The target is an FAD/FMN-containing dehydrogenase from an unclassified Sulfurovum, or possibly one domain of it.

Target sequence: MKTLWLSLLLTLTFAWGGYSVGQTFDIATLSDQNNQKVSLAKAQKIMVAFDKASYYDMDQFLATKPNFLQTHTIAFINDISAVPSAIVKLFIQPAMKKKSYPILLLKDSEASKKLDYREGKITIYSLKRGKVVKIEYIDSQKIGDYFK

Starting minibinder: SKAEEFEERFEKIKELAEKLKEEFKEARRRGDRERREEVEERWEEVVGEINDLALEILEVLEEDEVDEDEREEFEEIQIRLAALYFTYQDLMSQ

This is the structural model for those sequences.
């Protein structure tokens, strides 16, 4: 009997985080840059930028495409959980207030640790009824190629 | 005064950040991973001090009556704190 091996596999899976296909996406709501709560329940895709460069590349892509997030039913998350709260409050969030699309701010480091991070990539979760059906990683400089 | 207190704390934070920058560059040049990791830990402490000062200034601006000259001075210190964070955080994460 391999009970120890099964327990170790289950522990390693939950301890290291990340989503598996079929799993419910755990984040139900986030506040946007204007402190409005936004539900992720209807999102067909969730795109996560984990660093400043990826955020800027996504922002640049969206700036030329009015209503793109709404048209594609995309929730865009900017993971700023590693940024000091004063810097977020005083500089990062105010700079986003004038954007014409919602930017969901992930400030909670524990929720951030559950996300599928790849250095220099935007993570894309495709969802069906709140369950993850696909996880993709794209170069933030090639966002347009993903949607072609 | 509060302005003098905040400026003095900023200058101490800046001096420590500059010293850590030079120590980090030297450790990287020599391939001294233990020293580099030590500097990175101390940088996280400095980031905490940046955050604490910025929050304290924000509290003063929100709760106390400050004149226009004081407000400009406090806001300038906050801008300089953010500049320290962004400049050295990029360096330390390479």
């Amino acid at each position: 009997m391999k009970t120890l091996w099964l327990s170790l596999l289950l522990t390693l899976t939950f301890a290291w985080g990340g989503y598996s296909v079929g799993q419910t996406f755990d984040i139900a709501t986030l506040s946007d840059q204007n402190n409005q709560k936004v539900s992720l329940a209807k999102a067909q895709k969730i795109m996560v930028a984990f660093d400043k460069a990826s955020y800027y590349d996504m922002d640049q892509f969206l700036a030329t495409k009015p209503n793109f997030l709404q048209t594609h039913t995309i929730a865009f998350i900017n993971d700023i959980s590693a940024v000091p709260s004063a810097i977020v409050k005083l500089f990062i969030q105010p700079a986003m207030k004038k954007k014409s699309y919602p930017i969901l701010l992930l400030k909670d480091s524990e929720a951030s640790k559950k996300l599928d991070y790849r250095e220099g990539k935007i993570t894309i979760y495709s969802l069906k009824r709140g369950k993850v059906v696909k996880i993709e990683y794209i170069d933030s400089q090639k966002i347009g190629d993903y949607f072609k | 005064s509060k302005a003098e207190e905040f400026e003095e704390r900023f200058e101490k934070i800046k001096e420590l950040a500059e010293k850590l920058k030079e120590e980090f560059k030297e450790a990287r040049r020599r391939g001294d991973r233990e020293r580099r990791e030590e500097v990175e830990e101390r940088w996280e402490e400095v980031v905490g001090e940046i955050n604490d000062l910025a929050l304290e200034i924000l509290e003063v601006l929100e709760e106390d009556e400050v004149d226009e000259d004081e407000r400009e001075e406090f806001e300038e210190i906050q801008i300089r704190l953010a500049a320290l964070y962004f400049t050295y955080q990029d360096l330390m994460s390479q």

Every structure and outcome described here is computed, and none has been measured.

## Design 1: Y85F

Binder Tyr85, in helix 3, rests against the target's Pro84 and Ile87. With Y85F, predicted binding is essentially unchanged, and the starting design remains the current lead. The phenylalanine keeps those contacts and adds target Val83, while binder Ala82 now touches Ile87. The ring apparently does the work without needing the hydroxyl.

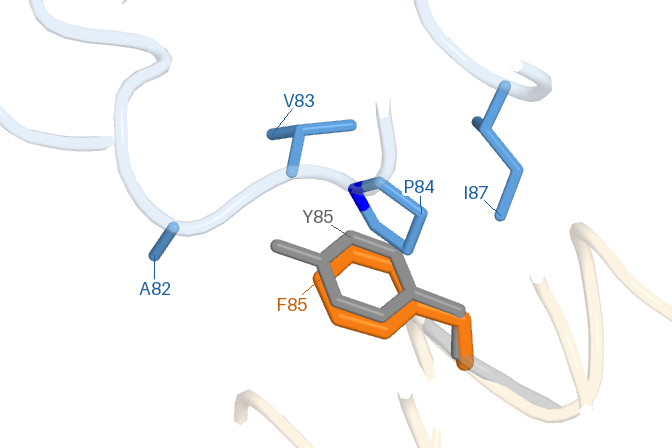
Y85F beside target Ala82, Val83, Pro84 and Ile87, with the old side chain gray, the new one orange and the target blue. Here and below, any dashes link polar atoms that lie close in one sampled model; the text counts only contacts that most of the models share.

## Design 2: D69E

D69E lengthens a helix 3 aspartate that has no lasting contact with the target. The substitution is predicted to be harmless but no help, and is dropped. Glutamate keeps the charge and likewise stays off the interface.

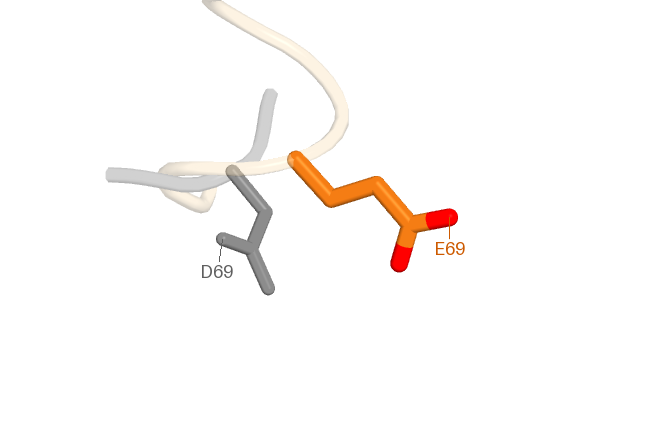
D69E, with no target residue near enough to draw.

## Design 3: F86L

The binder's Phe86, in helix 3, lies against target Ile87 and Ile92. F86L makes predicted binding weaker. Leucine holds neither contact, which suggests that spanning these isoleucines takes the reach of the ring as well as hydrophobicity.

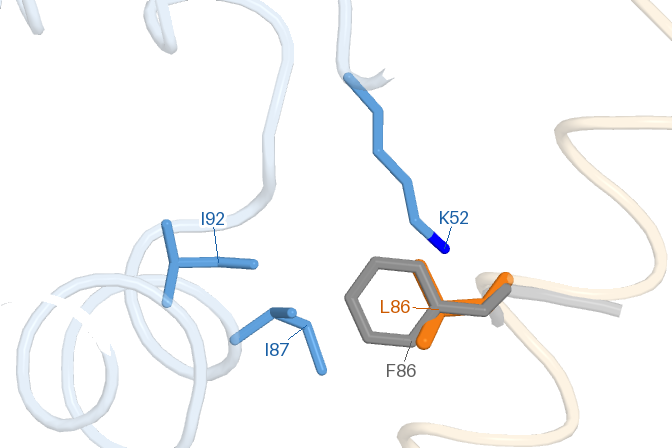
F86L with target Lys52, Ile87 and Ile92.

## Design 4: A82G

A82G removes the helix 3 methyl group that meets target Phe91. Computed binding goes up, and this becomes the current lead. Glycine only grazes Ile87 and Phe91, but the target's Phe91 loses contact with binder Ile79 and gains it with binder Phe86. The space probably lets the two rings settle together, repaying glycine's usual cost in a helix.

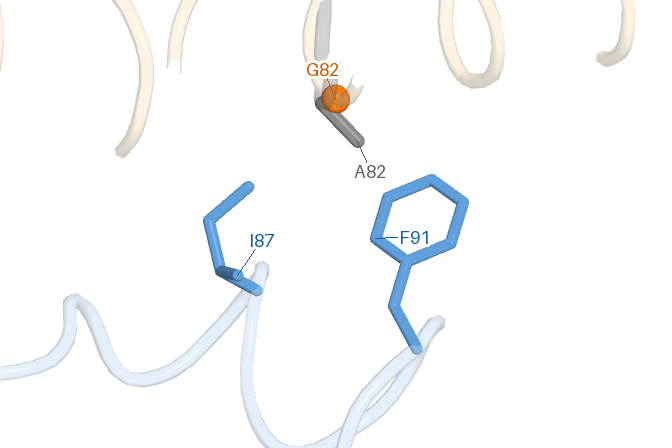
A82G with target Ile87 and Phe91.

## Design 5: L58N

In helix 2, binder Leu58 sits against target Leu90. L58N is disfavored by the calculation. Asparagine only brushes Lys89 and Leu90, and a shorter, polar side chain is presumably poor cover for the target's leucine.

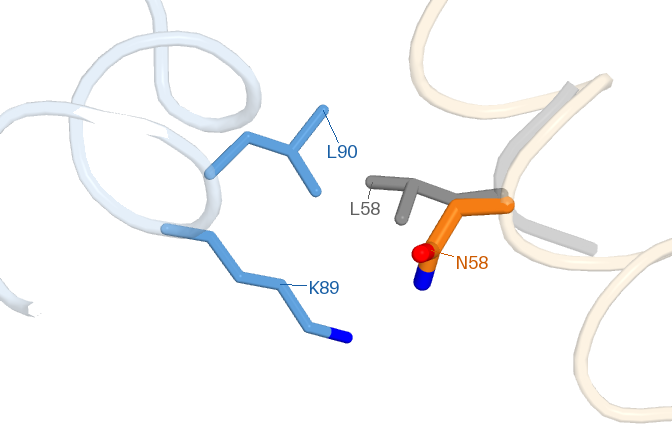
L58N with target Lys89 and Leu90.

## Design 6: L55R and E62N

Both substitutions fall in helix 2, where Leu55 contacts target Ala86 and Glu62 forms a salt bridge with target Lys89. Predicted binding is much weaker. The arginine scarcely reaches Ala86, and the asparagine has no steady partner. Putting a charge in place of a hydrophobic contact may be costly, though the pair does not separate the two effects.

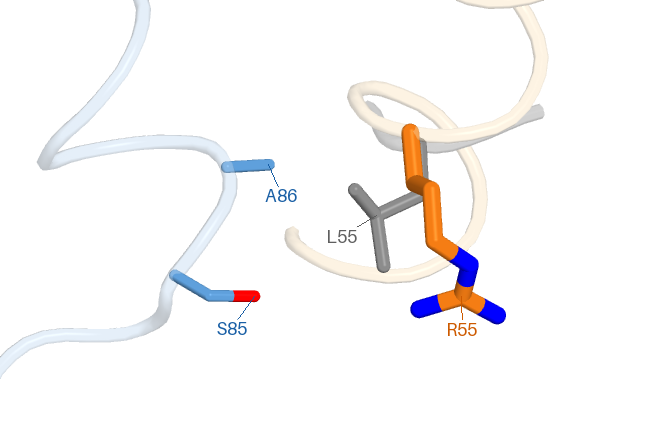
L55R with target Ser85 and Ala86.

## Design 7: V47P and Y85Q

Binder Val47 in helix 2 and Tyr85 in helix 3 both touch target Pro84, and Tyr85 also meets Ile87. With V47P and Y85Q, computed binding falls sharply. No reliable complex emerges, so there are no new contacts to read. Proline could distort helix 2 and glutamine lacks the ring, and either might suffice.

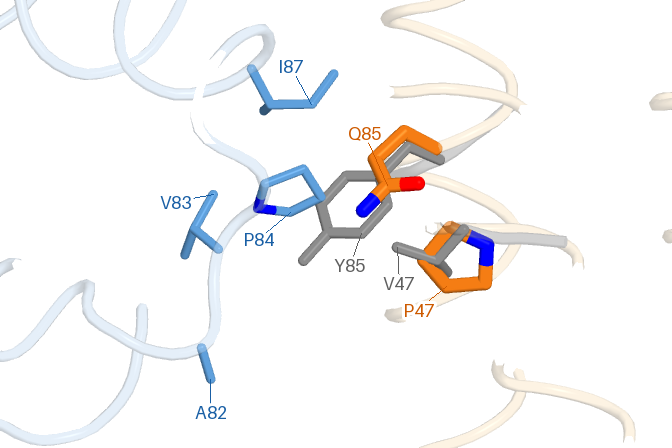
Y85Q and V47P laid onto the earlier pose, with target Ala82, Val83, Pro84 and Ile87.

## Design 8: Y85V

Y85V puts a small, branched hydrophobe where the binder's ring meets target Pro84 and Ile87. It is predicted to be very harmful. The binder can no longer be placed with confidence, plausibly because valine is too short to cover that surface.

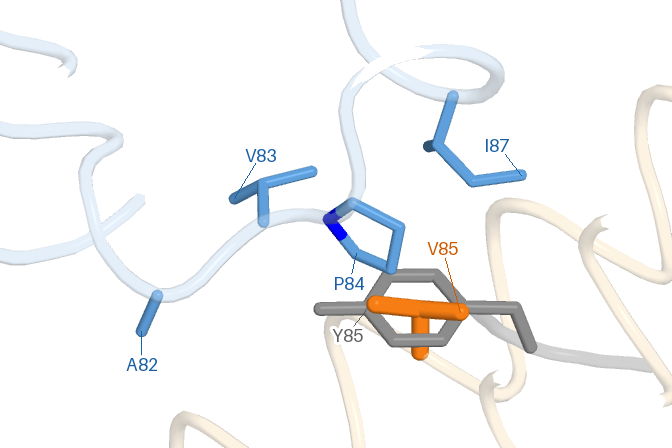
Y85V with target Ala82, Val83, Pro84 and Ile87.

## Design 9: D64E

Asp64 sits in a binder loop and makes no steady contact with the target. D64E leaves computed binding about where it was, so the current lead stands. The glutamate finds no partner either, as expected for a conservative change away from the interface.

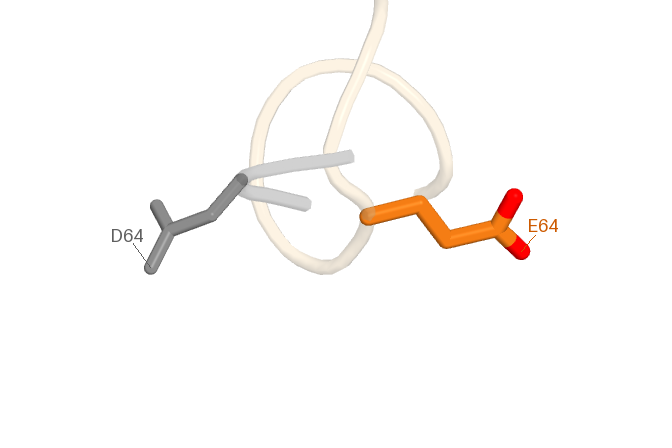
D64E, with no target residue close enough to show.

## Design 10: Y85H

Y85H offers a different aromatic ring in place of the binder tyrosine that lies on target Pro84 and Ile87. The calculation strongly disfavors it. The binding pose becomes uncertain. Histidine is smaller and more polar than tyrosine or phenylalanine, so the site seems to need a broad, hydrophobic ring face.

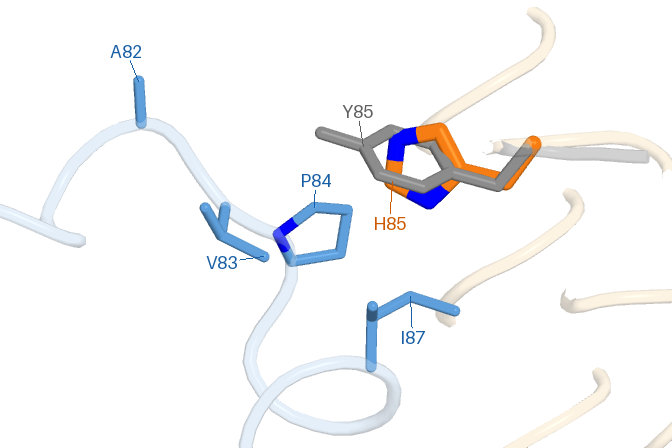
Y85H laid onto the earlier pose, with target Ala82, Val83, Pro84 and Ile87.

## Design 11: N51F

In the current lead, Asn51 of helix 2 touches target Pro84 and hydrogen-bonds to the backbone of target Ser85 and Ala86. N51F sends computed binding far down. No trustworthy pose is found. Phenylalanine cannot make those hydrogen bonds, and its bulk may also crowd the target's main chain.

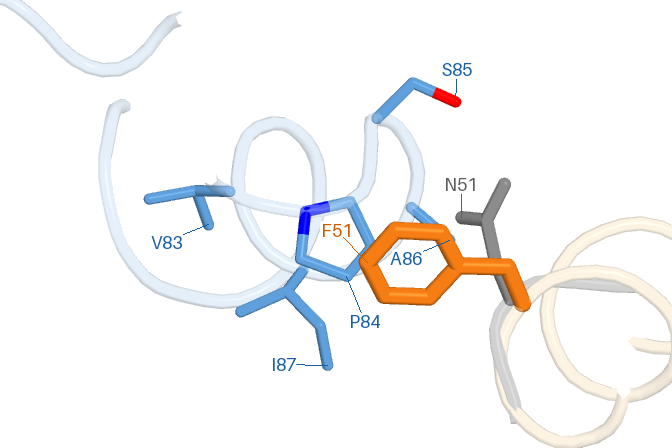
N51F laid onto the earlier pose, with target Val83, Pro84, Ser85, Ala86 and Ile87.

## Design 12: N51R

N51R replaces the same binder amide, with its Pro84 contact and backbone hydrogen bonds, by a long, charged side chain. Predicted binding is far weaker. The complex is again poorly defined. Arginine can donate hydrogen bonds, so the likely requirement is a compact polar group at just the right distance.

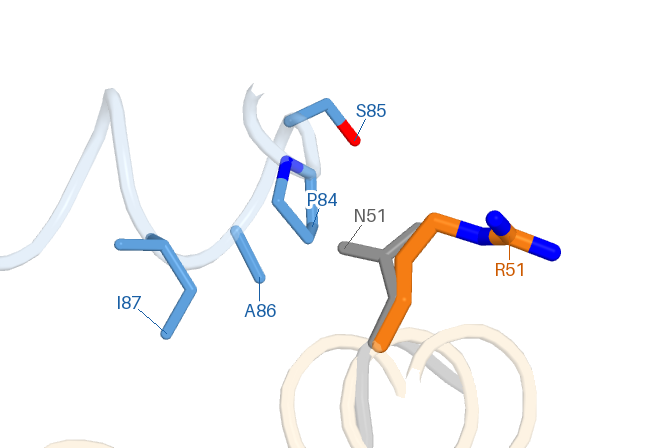
N51R laid onto the earlier pose, with target Pro84, Ser85, Ala86 and Ile87.

## Design 13: A54L and Y88F

Binder Ala54, in helix 2, only skims target Ala86 and Leu90, while Tyr88 in helix 3 has no steady target contact. With A54L and Y88F, predicted binding is stronger, and the pair is carried into the current lead. Leu54 fits against target Ala86, Ile87 and Leu90, whereas Phe88 stays off the interface. Filling that hydrophobic gap is the likelier explanation, but neither substitution is tested alone.

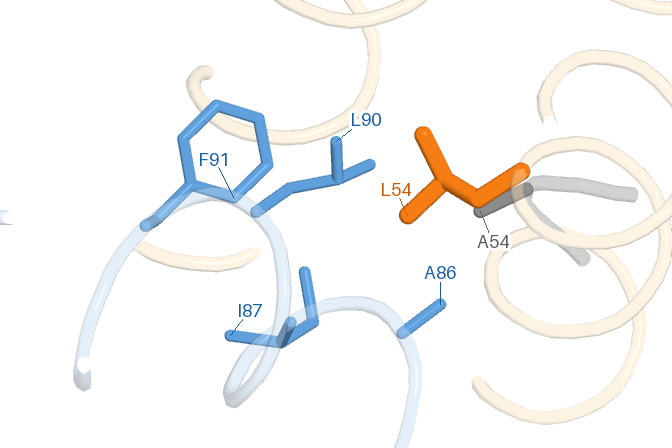
A54L with target Ala86, Ile87, Leu90 and Phe91.

## Design 14: N51W

Binder Asn51 now contacts target Pro84 and hydrogen-bonds to the Ala86 backbone. N51W is heavily disfavored by the calculation. It yields no dependable pose, and tryptophan is probably far too large for a site so close to the target's main chain.

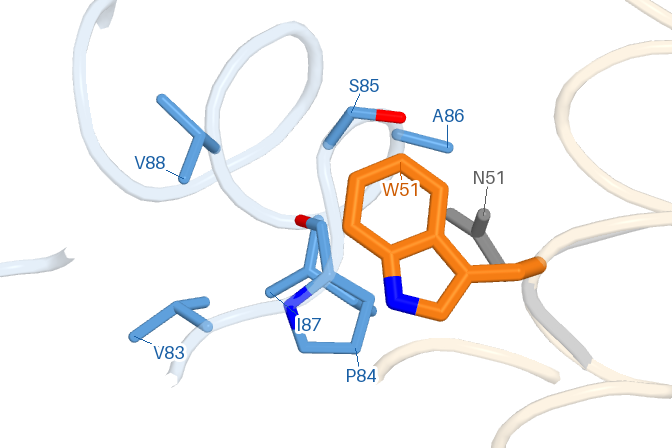
N51W laid onto the earlier pose, with target Val83, Pro84, Ser85, Ala86, Ile87 and Val88.

## Design 15: N51L and F86N

N51L replaces the binder amide at target Pro84 and Ala86, and F86N replaces the ring against target Ile87, Phe91 and Ile92. Together they are predicted to be very harmful. The docking becomes uncertain. A backbone hydrogen bond and a broad hydrophobic surface are given up at once, and either loss could be responsible.

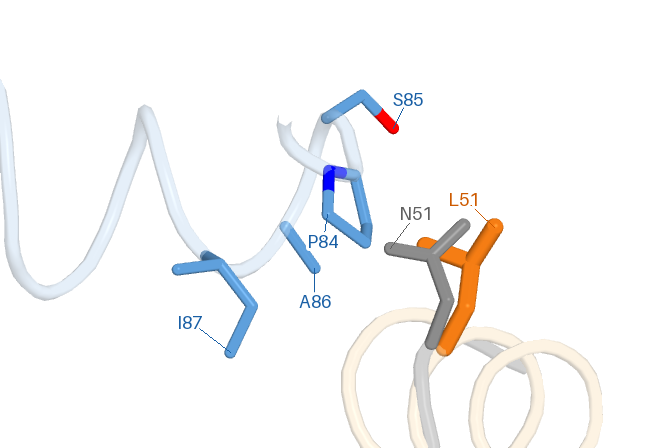
N51L laid onto the earlier pose, with target Pro84, Ser85, Ala86 and Ile87.

## Design 16: E62H

E62H changes the helix 2 glutamate that pairs with target Lys89. Predicted binding hardly moves, and the substitution is not kept. Histidine makes no steady contact, so the salt bridge appears dispensable. That points toward L55R as the larger problem in design 6, without proving it.

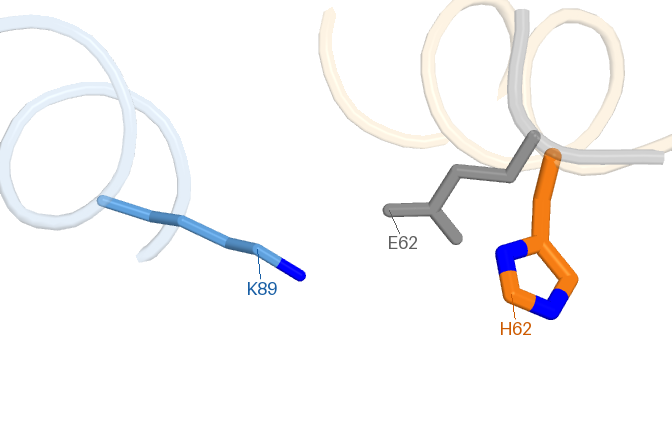
E62H with target Lys89.

## Design 17: Y85H

Y85H is tried in the binder that now carries Leu54 and Phe88, where Tyr85 still covers target Pro84 and Ile87. Computed binding drops steeply. As before, there is no convincing pose, so the added packing from Leu54 does not seem to make up for a smaller, more polar ring.

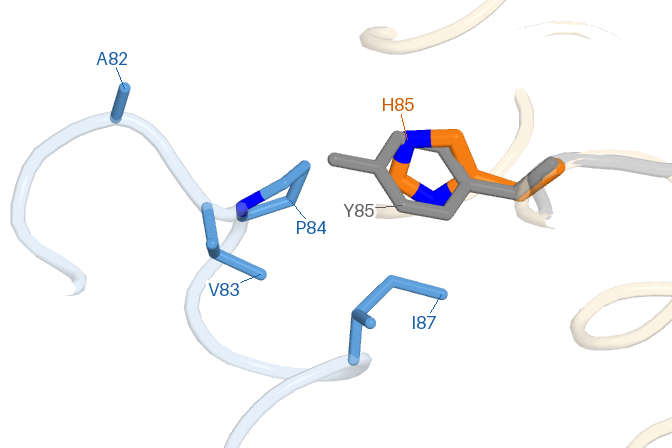
Y85H laid onto the preceding lead's pose, with target Ala82, Val83, Pro84 and Ile87.

## Design 18: N51Q and L54A

N51Q lengthens the binder amide that touches target Pro84 and bonds to the Ala86 backbone, while L54A trims the leucine against Ala86, Ile87 and Leu90. Predicted binding is much weaker. Gln51 keeps the hydrogen bond but packs against Ala86 in place of Pro84, and Ala54 only grazes Leu90 and Phe91. The binder also loses the Glu62 salt bridge and Gln78's contact with target Leu90. The helices may have shifted, but the blame cannot be assigned to one substitution.

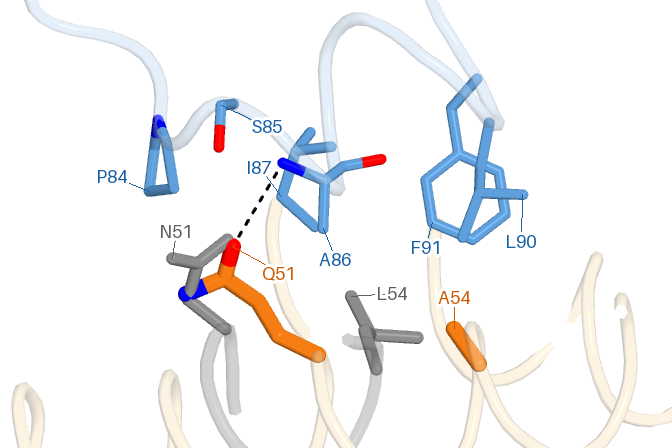
N51Q and L54A with target Pro84, Ser85, Ala86, Ile87, Leu90 and Phe91.

## What the target wants

The best overall is design 13, which carries A54L, A82G and Y88F. Its interface is modelled with confidence, and its predicted binding is far stronger than that of the starting design.

Final sequence: SKAEEFEERFEKIKELAEKLKEEFKEARRRGDRERREEVEERWEEVVGEINDLLLEILEVLEEDEVDEDEREEFEEIQIRLGALYFTFQDLMSQ

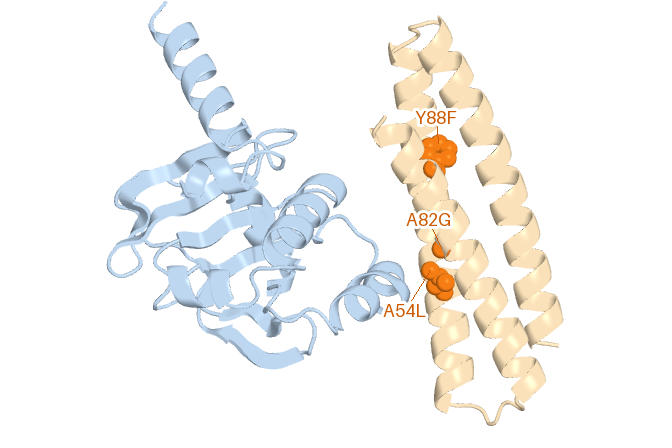
The final complex, with the target pale blue, the binder pale orange and the side chains that differ from the start as orange spheres.

The predictions favor close hydrophobic cover of the target from Pro84 to Ile92, anchored by hydrogen bonding to the Ala86 backbone. On the binder, that means asparagine at 51, tyrosine or phenylalanine at 85, phenylalanine at 86 and leucine at 58. Glycine at 82 is preferred to alanine, apparently making room for target Phe91. Leucine at 54 looks valuable and Val47 and Leu55 seem worth keeping, although these positions are only changed in pairs.

The calculations disfavor bulky or long side chains at binder position 51, smaller or polar ones at 85 and 86, and a polar one at 58. Proline within helix 2 and a charge at 55 are also suspect. The salt bridge from binder Glu62 to target Lys89 appears optional, and that from binder Asp90 to target Lys52 is untested. Conservative changes away from the interface, at 64 and 69, bring no predicted gain.